The starting design was an 87-residue helical minibinder against general odorant-binding protein 56a-like. All structures and changes in binding described here were computed, not measured.

Target sequence: MKTLLVLAVCFIAAQALTDEQKDKLKKHRSECLVETKADEQLVNKLKTGDFKTENEPLKKYALCMLIKSELMTKDGKFKKDIALAKVPNAAEKPAVEKLIDTCLANKGNTPHQTAWNYSKCYHEKDPKHSIFQ

Starting binder: SLEELLDALDVDEEEREYYREMYKMMKKLFEKDSEKAIKIIKIFFKEMMEFLKEEGVPEEELKELEKEHEEIIKQLRKKLSNFYFIN

Modelled complex:
């Protein structure tokens, strides 16, 4: 009886955590659409992996999302320690770090170009953990 | 929600604080170290299984519960792996 209730509480806690991550992402999306004036229909295409349209508002949107998530500075410097801390399973961290390093290799001339290059690479290789979802 | 579960089972107020603290602890642990959180769940499940065995639950039912628990753990790992965002 008491043990069954403990198990239910644990599963509710896990669900609440995943819901909070979703809600935080939705909030950042709304804020970044306003701040960058990016076209919402083009942002929706990013969700499906369509990065073919490339313009300055979309690049600034990518930077805005990374800044809001504390993953990148305004100068385009990636915060790898913060990114790895978000990974709940420590066994996955080495593979995640390798992917981050791979996607940071192609730096741009501006912070928002760097953010775009990184975000496109990461979404193509691991769409499940992309902020564009 | 946690409060809906506690209301449905008519948990008294003193016990509610215990479950609220457990919820906060487990939520934080799922975020920081998901495998440790899962290990704790497995410990509680094992205690439940031993209690049921002593109560005379047939071995076939115990095996079925164990199979269901393994599937639930698998789904929980999948859920936690899918809901962190680093780009």
């Amino acid at each position: 009886m008491k043990t069954l209730l403990v198990l239910a509480v644990c599963f509710i806690a896990a669900q609440a955590l995943t819901d909070e991550q979703k809600d935080k992402l939705k909030k950042h999306r709304s804020e970044c659409l306003v701040e960058t004036k990016a076209d919402e229909q083009l942002v929706n295409k990013l969700k499906t992996g369509d990065f073919k349209t490339e313009n300055e508002p979309l690049k600034k949107y990518a930077l805005c999302m990374l800044i809001k998530s504390e993953l990148m500075t305004k100068d385009g410097k990636f915060k790898k320690d913060i990114a790895l801390a978000k990974v709940p399973n420590a066994a996955e961290k080495p593979a995640v770090e390798k992917l981050i390093d791979t996607c940071l290799a192609n730096k741009g001339n501006t912070p928002h170009q760097t953010a775009w290059n990184y975000s496109k690479c990461y979404h193509e290789k691991d769409p499940k953990h992309s902020i564009f979802q | 929600s946690l409060e809906e579960l506690l209301d449905a089972l008519d948990v008294d107020e003193e016990e509610r604080e215990y479950y609220r603290e457990m919820y906060k602890m487990m939520k934080k642990l799922f975020e920081k170290d998901s495998e440790k959180a899962i290990k704790i769940i497995k410990i509680f499940f094992k205690e439940m299984m031993e209690f049921l065995k002593e109560e005379g639950v047939p071995e076939e039912e115990l095996k079925e519960l164990e199979k269901e628990h393994e599937e639930i753990i698998k789904q929980l790992r999948k859920k936690l792996s899918n809901f962190y965002f680093i780009n």

The binder's four helices lay around the target's hydrophobic N-terminal helix, and binder Lys27 formed a salt bridge with target Glu20. The binder's C-terminal tail reached a second surface around target Lys86, Tyr122 and His129. Below, mutated residues belong to the binder, and their contact partners to the target. Each candidate was built on the best design so far, the incumbent.

The first candidate was F30I/Y84H. Phe30, in helix 2, had packed on Cys10, Ala13 and Ala14, while Tyr84, in the tail, had lain against Lys86, Val87, Pro88 and His129 and hydrogen-bonded to Glu92. Against the target, the variant was predicted to perform worse than the incumbent. Ile30 shifted to Ala14 and Leu17, and His84 made only glancing contacts. Both sites lost packing, so either could have been responsible.

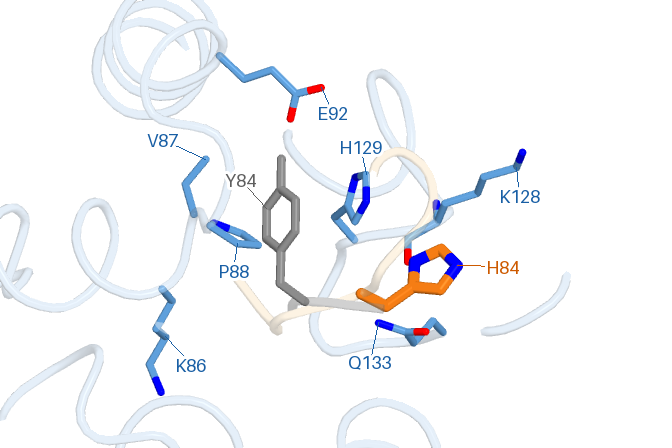
Y84H near target Pro88, Glu92 and His129, with the old side chain gray, the new one orange and target residues blue. These views use one predicted model apiece and draw its polar contacts as dashes; the text counts only contacts that most of the models share.

L80P/Y84F changed the same tyrosine along with Leu80, which had grazed Ala14, Leu17 and Pro88 from helix 4. Relative to the incumbent, it was predicted to bind far worse. No reliable pose emerged. Proline lacks the backbone NH that a helix needs and may have disrupted helix 4, though its effect was not isolated.

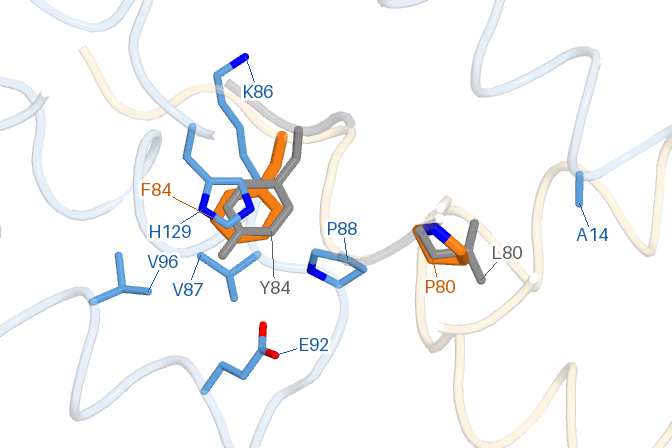
L80P/Y84F with target Ala14, Pro88, Glu92 and His129.

N82S shortened a helix 4 residue that had brushed Lys128 and His129. The predicted result was a wash. Ser82 stayed peripheral, near Lys128 and Gln133, and neighboring binder Ser81 lost its hydrogen bond to Glu92 at no evident cost.

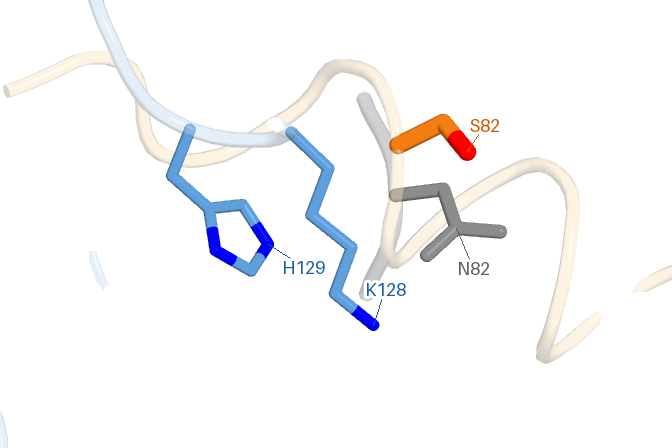
N82S beside target Lys128 and His129.

F83Y/Y84A altered Phe83, which had packed on Thr18 and Lys22 at the end of helix 4, and removed the Tyr84 ring from beside Pro88. In the model, this looked like an improvement, and it became the incumbent. Both new residues made little contact, but binder Phe85 gained packing on Val96 and Tyr122. The pair may have let the tail settle more favorably.

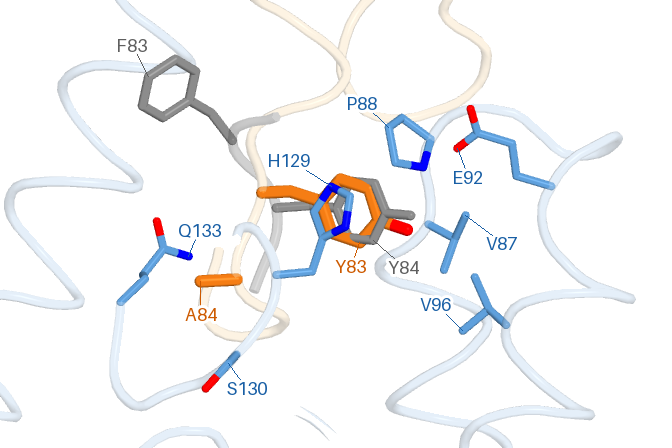
F83Y/Y84A with target Pro88, Glu92, His129 and Gln133.

Y83H/I86Q replaced Tyr83, then skimming Gln21 and Gln133, and the tail's Ile86, then packed on Leu25. With these mutations, the binder's hold was expected to loosen. His83 had no stable partner, Gln86 only grazed His129, and the pose shifted. Losing a hydrophobic side chain at position 86 was a plausible cause.

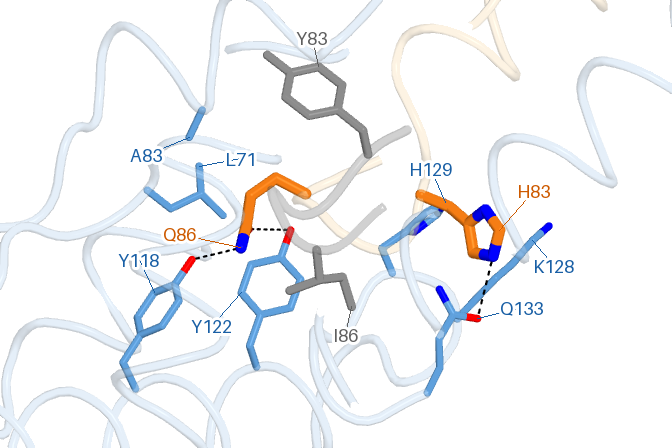
Y83H/I86Q near target Tyr122, His129 and Gln133, with the old binder laid onto the new pose.

S1I/K27I changed the N-terminal serine, which had just reached Ile12, and Lys27 of helix 2, which had packed on Ala13 and Leu17 and paired with Glu20. The variant was predicted to perform worse than the incumbent. Ile1 packed on Ile12, but Ile27 kept only Ala13. The added packing probably could not make up for the lost salt bridge.

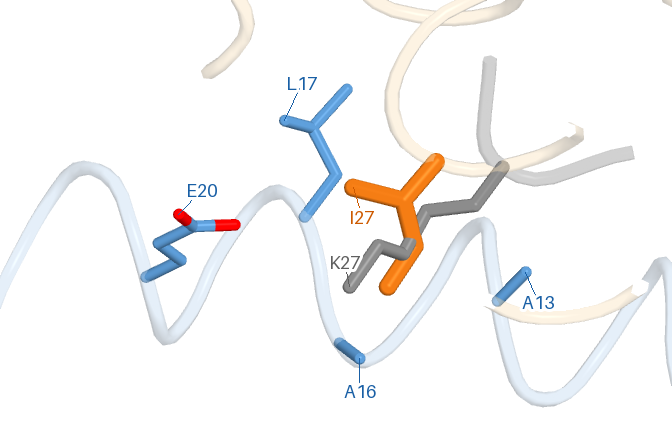
K27I with target Ala13, Leu17 and Glu20.

E31V/F85Y involved Glu31, resting on Leu17 from helix 2, and Phe85, seated among Ala83, Val96, Tyr122 and His129. Predicted binding was weaker than the incumbent's. Val31 still touched Leu17, while Tyr85 moved toward Lys86, Val87 and Pro88. The contacts did not reveal which mutation mattered.

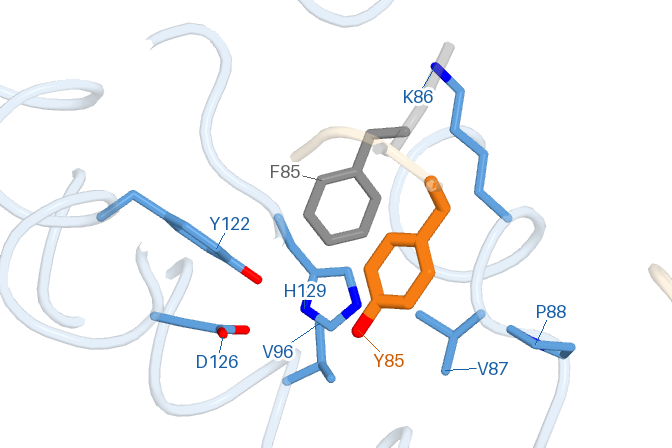
F85Y among target Val87, Pro88, Val96, Tyr122 and His129.

S34P/L80M replaced Ser34 of helix 3, which had made a backbone hydrogen bond with Pro88, and Leu80, loosely near Leu17 and Pro88. The computed result was a probable impairment. Pro34 still packed on Pro88 but, having no backbone NH, could not donate that bond, a likely cost. Met80 found no lasting contact.

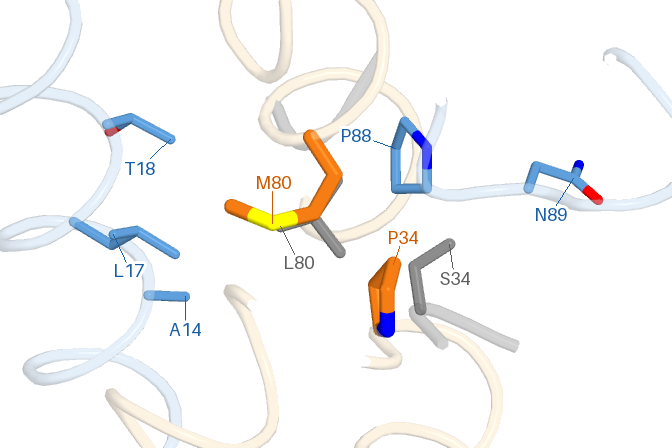
S34P/L80M with target Leu17, Thr18 and Pro88.

E31R/N82K put positive charges in place of Glu31, on Leu17, and Asn82, at the fringe of Lys128, His129 and Gln133. The mutant looked like a step forward in the prediction and became the incumbent. Arg31 kept the Leu17 contact, the Lys82 backbone bonded to Gln133, and binder Tyr83 gained packing on Leu25 and Gln133. Arginine probably suited nearby Glu20 better than glutamate had, although the two mutations were not separated.

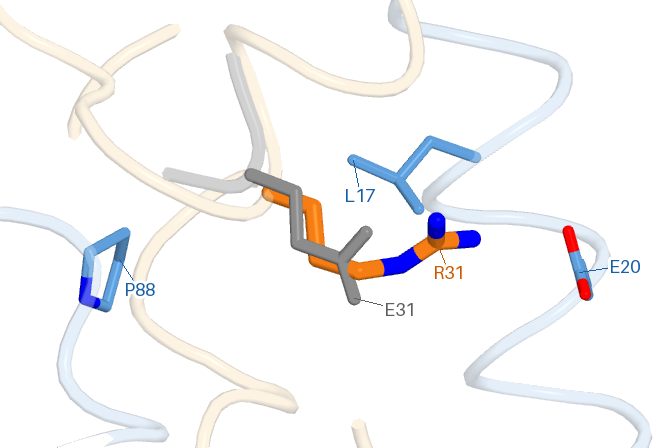
E31R with target Leu17, Glu20 and Pro88.

K79L replaced a helix 4 lysine that had hydrogen-bonded to Gln15 and packed on Thr18. With leucine there, the modelled hold loosened. Leu79 packed on both residues without the hydrogen bond, and binder Phe44 and Met48 lost contact with Leu7. This polar patch seemed to prefer a polar partner.

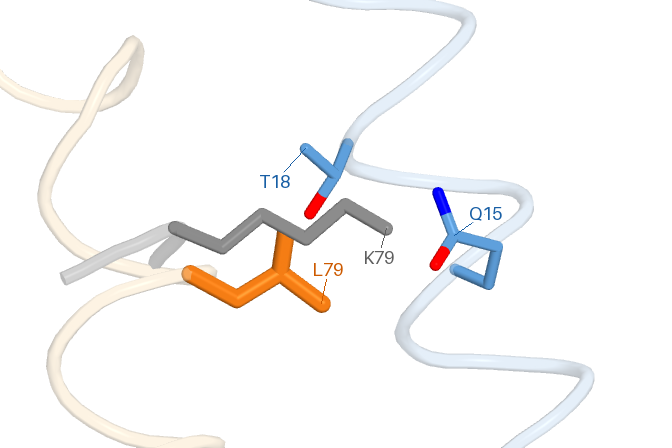
K79L beside target Gln15 and Thr18.

L80M/N87F changed the lightly engaged Leu80, near Leu17, and the terminal Asn87, which had hydrogen-bonded to Gln21 and Lys86. Against the target, it was predicted to perform far worse than the incumbent. Met80 packed on Leu17, and Phe87 entered the site around Ala83, Val96 and Tyr122 that binder Phe85 had used. Despite the new packing, this competition may have disturbed the tail, though Met80 could also have contributed.

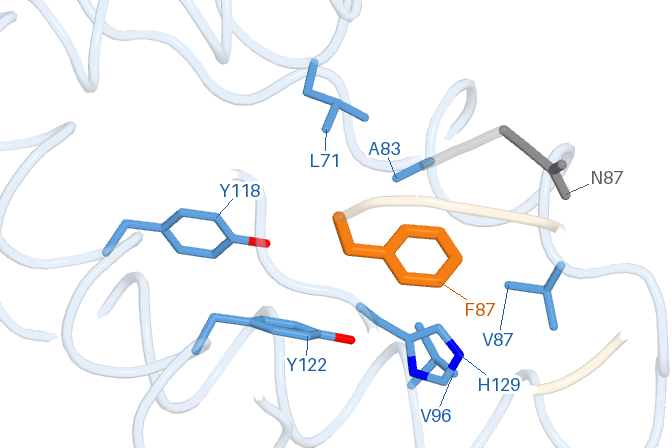
N87F among target Ala83, Val96, Tyr122 and His129, with the old binder laid onto the new pose.

E15Q/F44R altered Glu15 of helix 2, salt-bridged to Lys2, and Phe44 of helix 3, packed on Thr3, Val6 and Leu7. Relative to the incumbent, it was expected to bind worse. Neither new residue kept a stable contact, and the pose shifted. Arginine was probably ill-suited to this hydrophobic stretch, and glutamine could not preserve the charge pair.

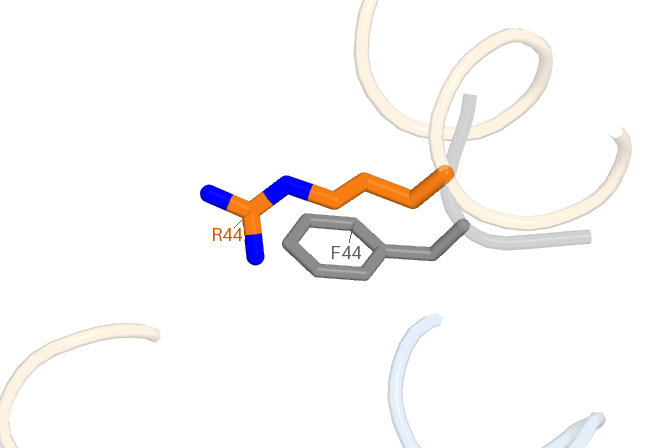
F44R with the old binder laid onto the new pose and no target residue close enough to be drawn.

M22V/K79Q changed Met22, which had packed on Val6 and Val9 from helix 2, and Lys79, the partner of Gln15 and Thr18. The prediction was a probable wash, so the incumbent stayed. Val22 kept only Val9, while Gln79 hydrogen-bonded to Thr18 and the Ala14 backbone. Both mutations may have been tolerated, or their effects may have canceled.

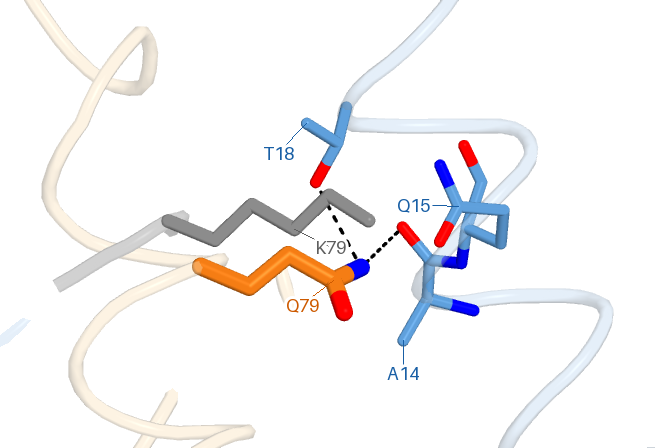
K79Q with target Ala14, Gln15 and Thr18.

I41F enlarged a helix 3 residue that had packed on Cys10 and Phe11. In the model, it looked like a step backward. Phe41 touched Leu7 and Cys10 but lost Phe11, and binder Phe44 lost Thr3. The ring was perhaps too bulky for this part of the interface.

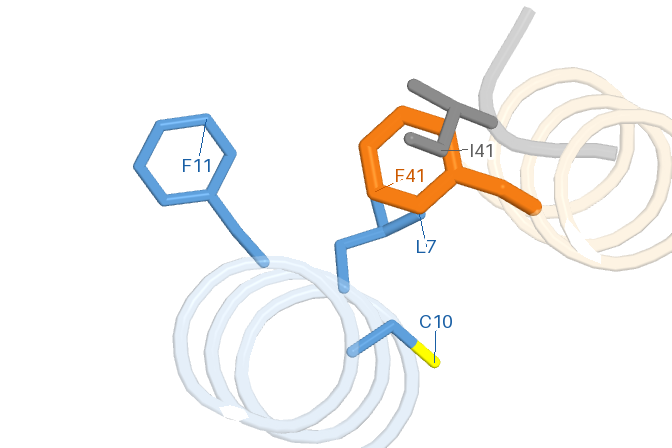
I41F against target Leu7, Cys10 and Phe11.

I86F enlarged the tail residue that by then lay on Lys24 and Leu25. With phenylalanine present, the hold was predicted to tighten, and this candidate became the incumbent. Phe86 kept both contacts and added Gln21, His28, Met65 and Ile131. The ring apparently filled a pocket that isoleucine had only partly reached.

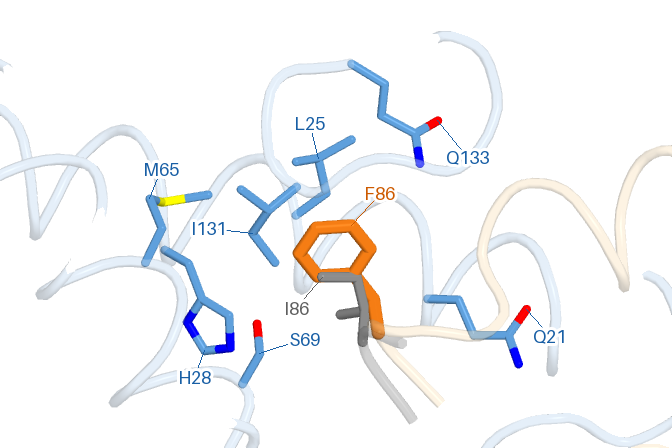
I86F among target Gln21, Leu25, His28, Met65 and Ile131.

F85Y, on its own, added a hydroxyl to the ring packed on Leu71, Ala83, Val96 and Tyr122. It was predicted to perform on par with the incumbent and was not kept. Tyr85 packed on Val87, Val96 and His129 and hydrogen-bonded to Glu92, while binder Phe86 lost Lys24 and His28. The new bond may have offset the lost packing.

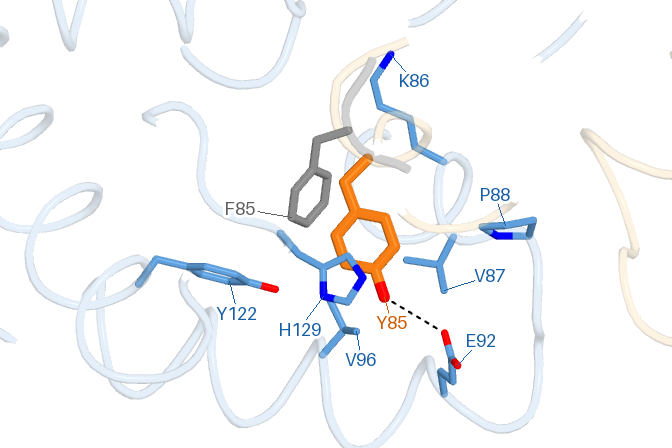
F85Y with target Val87, Glu92, Val96, Tyr122 and His129.

M48W replaced a helix 3 methionine that had packed on Leu7. Predicted binding was about the same, leaving the incumbent in place. Trp48 reached Met1 and Leu4 instead, suggesting that the end of the target helix had room for bulk but did not reward it.

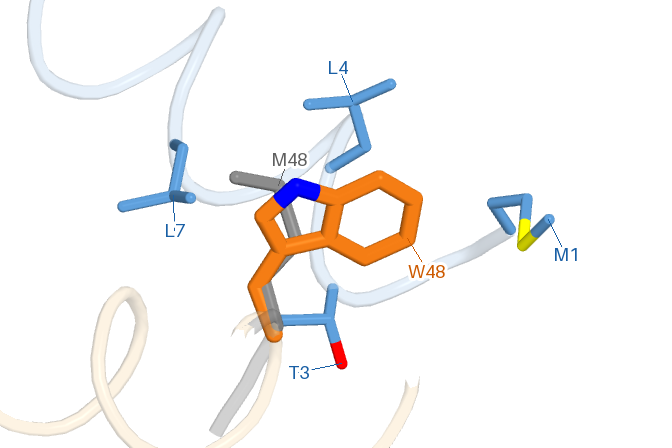
M48W with target Met1, Leu4 and Leu7.

K79E reversed the charge of Lys79, which by then only brushed Gln15 and Thr18. The computed result was a wash, and the incumbent stayed. Glu79 sat loosely near Thr18 and Lys22. Together with the leucine and glutamine results, this suggested that polarity mattered more here than charge.

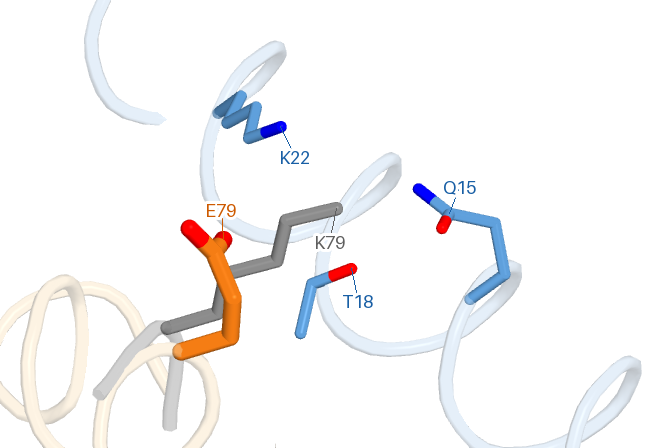
K79E near target Gln15, Thr18 and Lys22.

The best design overall carried E31R/N82K/F83Y/Y84A/I86F. It was predicted to bind far better than the start, with a confidently modelled interface.

Final binder: SLEELLDALDVDEEEREYYREMYKMMKKLFRKDSEKAIKIIKIFFKEMMEFLKEEGVPEEELKELEKEHEEIIKQLRKKLSKYAFFN

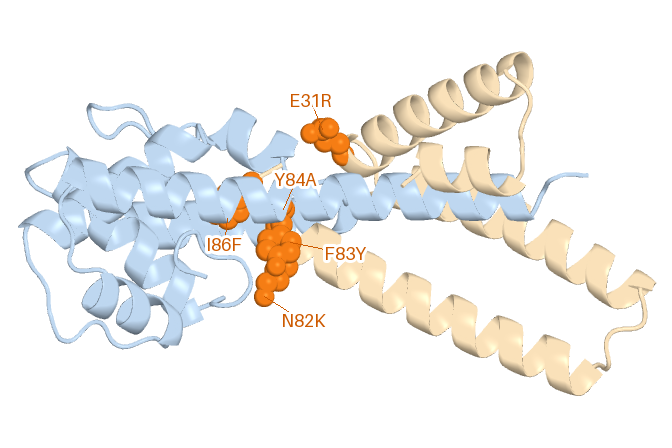
The final complex, with the target pale blue, the binder pale orange and side chains that differ from the start as orange spheres.

The predictions favored a hydrophobic cradle for the target's N-terminal helix, including binder Phe30, Ile41 and Phe44, with charged partners at its edges: binder Glu15 for target Lys2, and binder Lys27 and Arg31 for target Glu20. Binder Ser34 supplied a backbone bond to target Pro88, and position 79 did best with a polar side chain. In the tail, they favored Tyr83 paired with a small Ala84, an aromatic ring at 85 facing target Val96, phenylalanine at 86 between target Leu25, Met65 and Ile131, and a polar Asn87.

The clearest changes to avoid, each tested alone, were phenylalanine at binder position 41 and leucine at 79. Proline at 34 or 80, methionine at 80, isoleucine at 27, arginine at 44, glutamine at 86 and phenylalanine at 87 also appeared in candidates predicted to bind worse, but always alongside another mutation.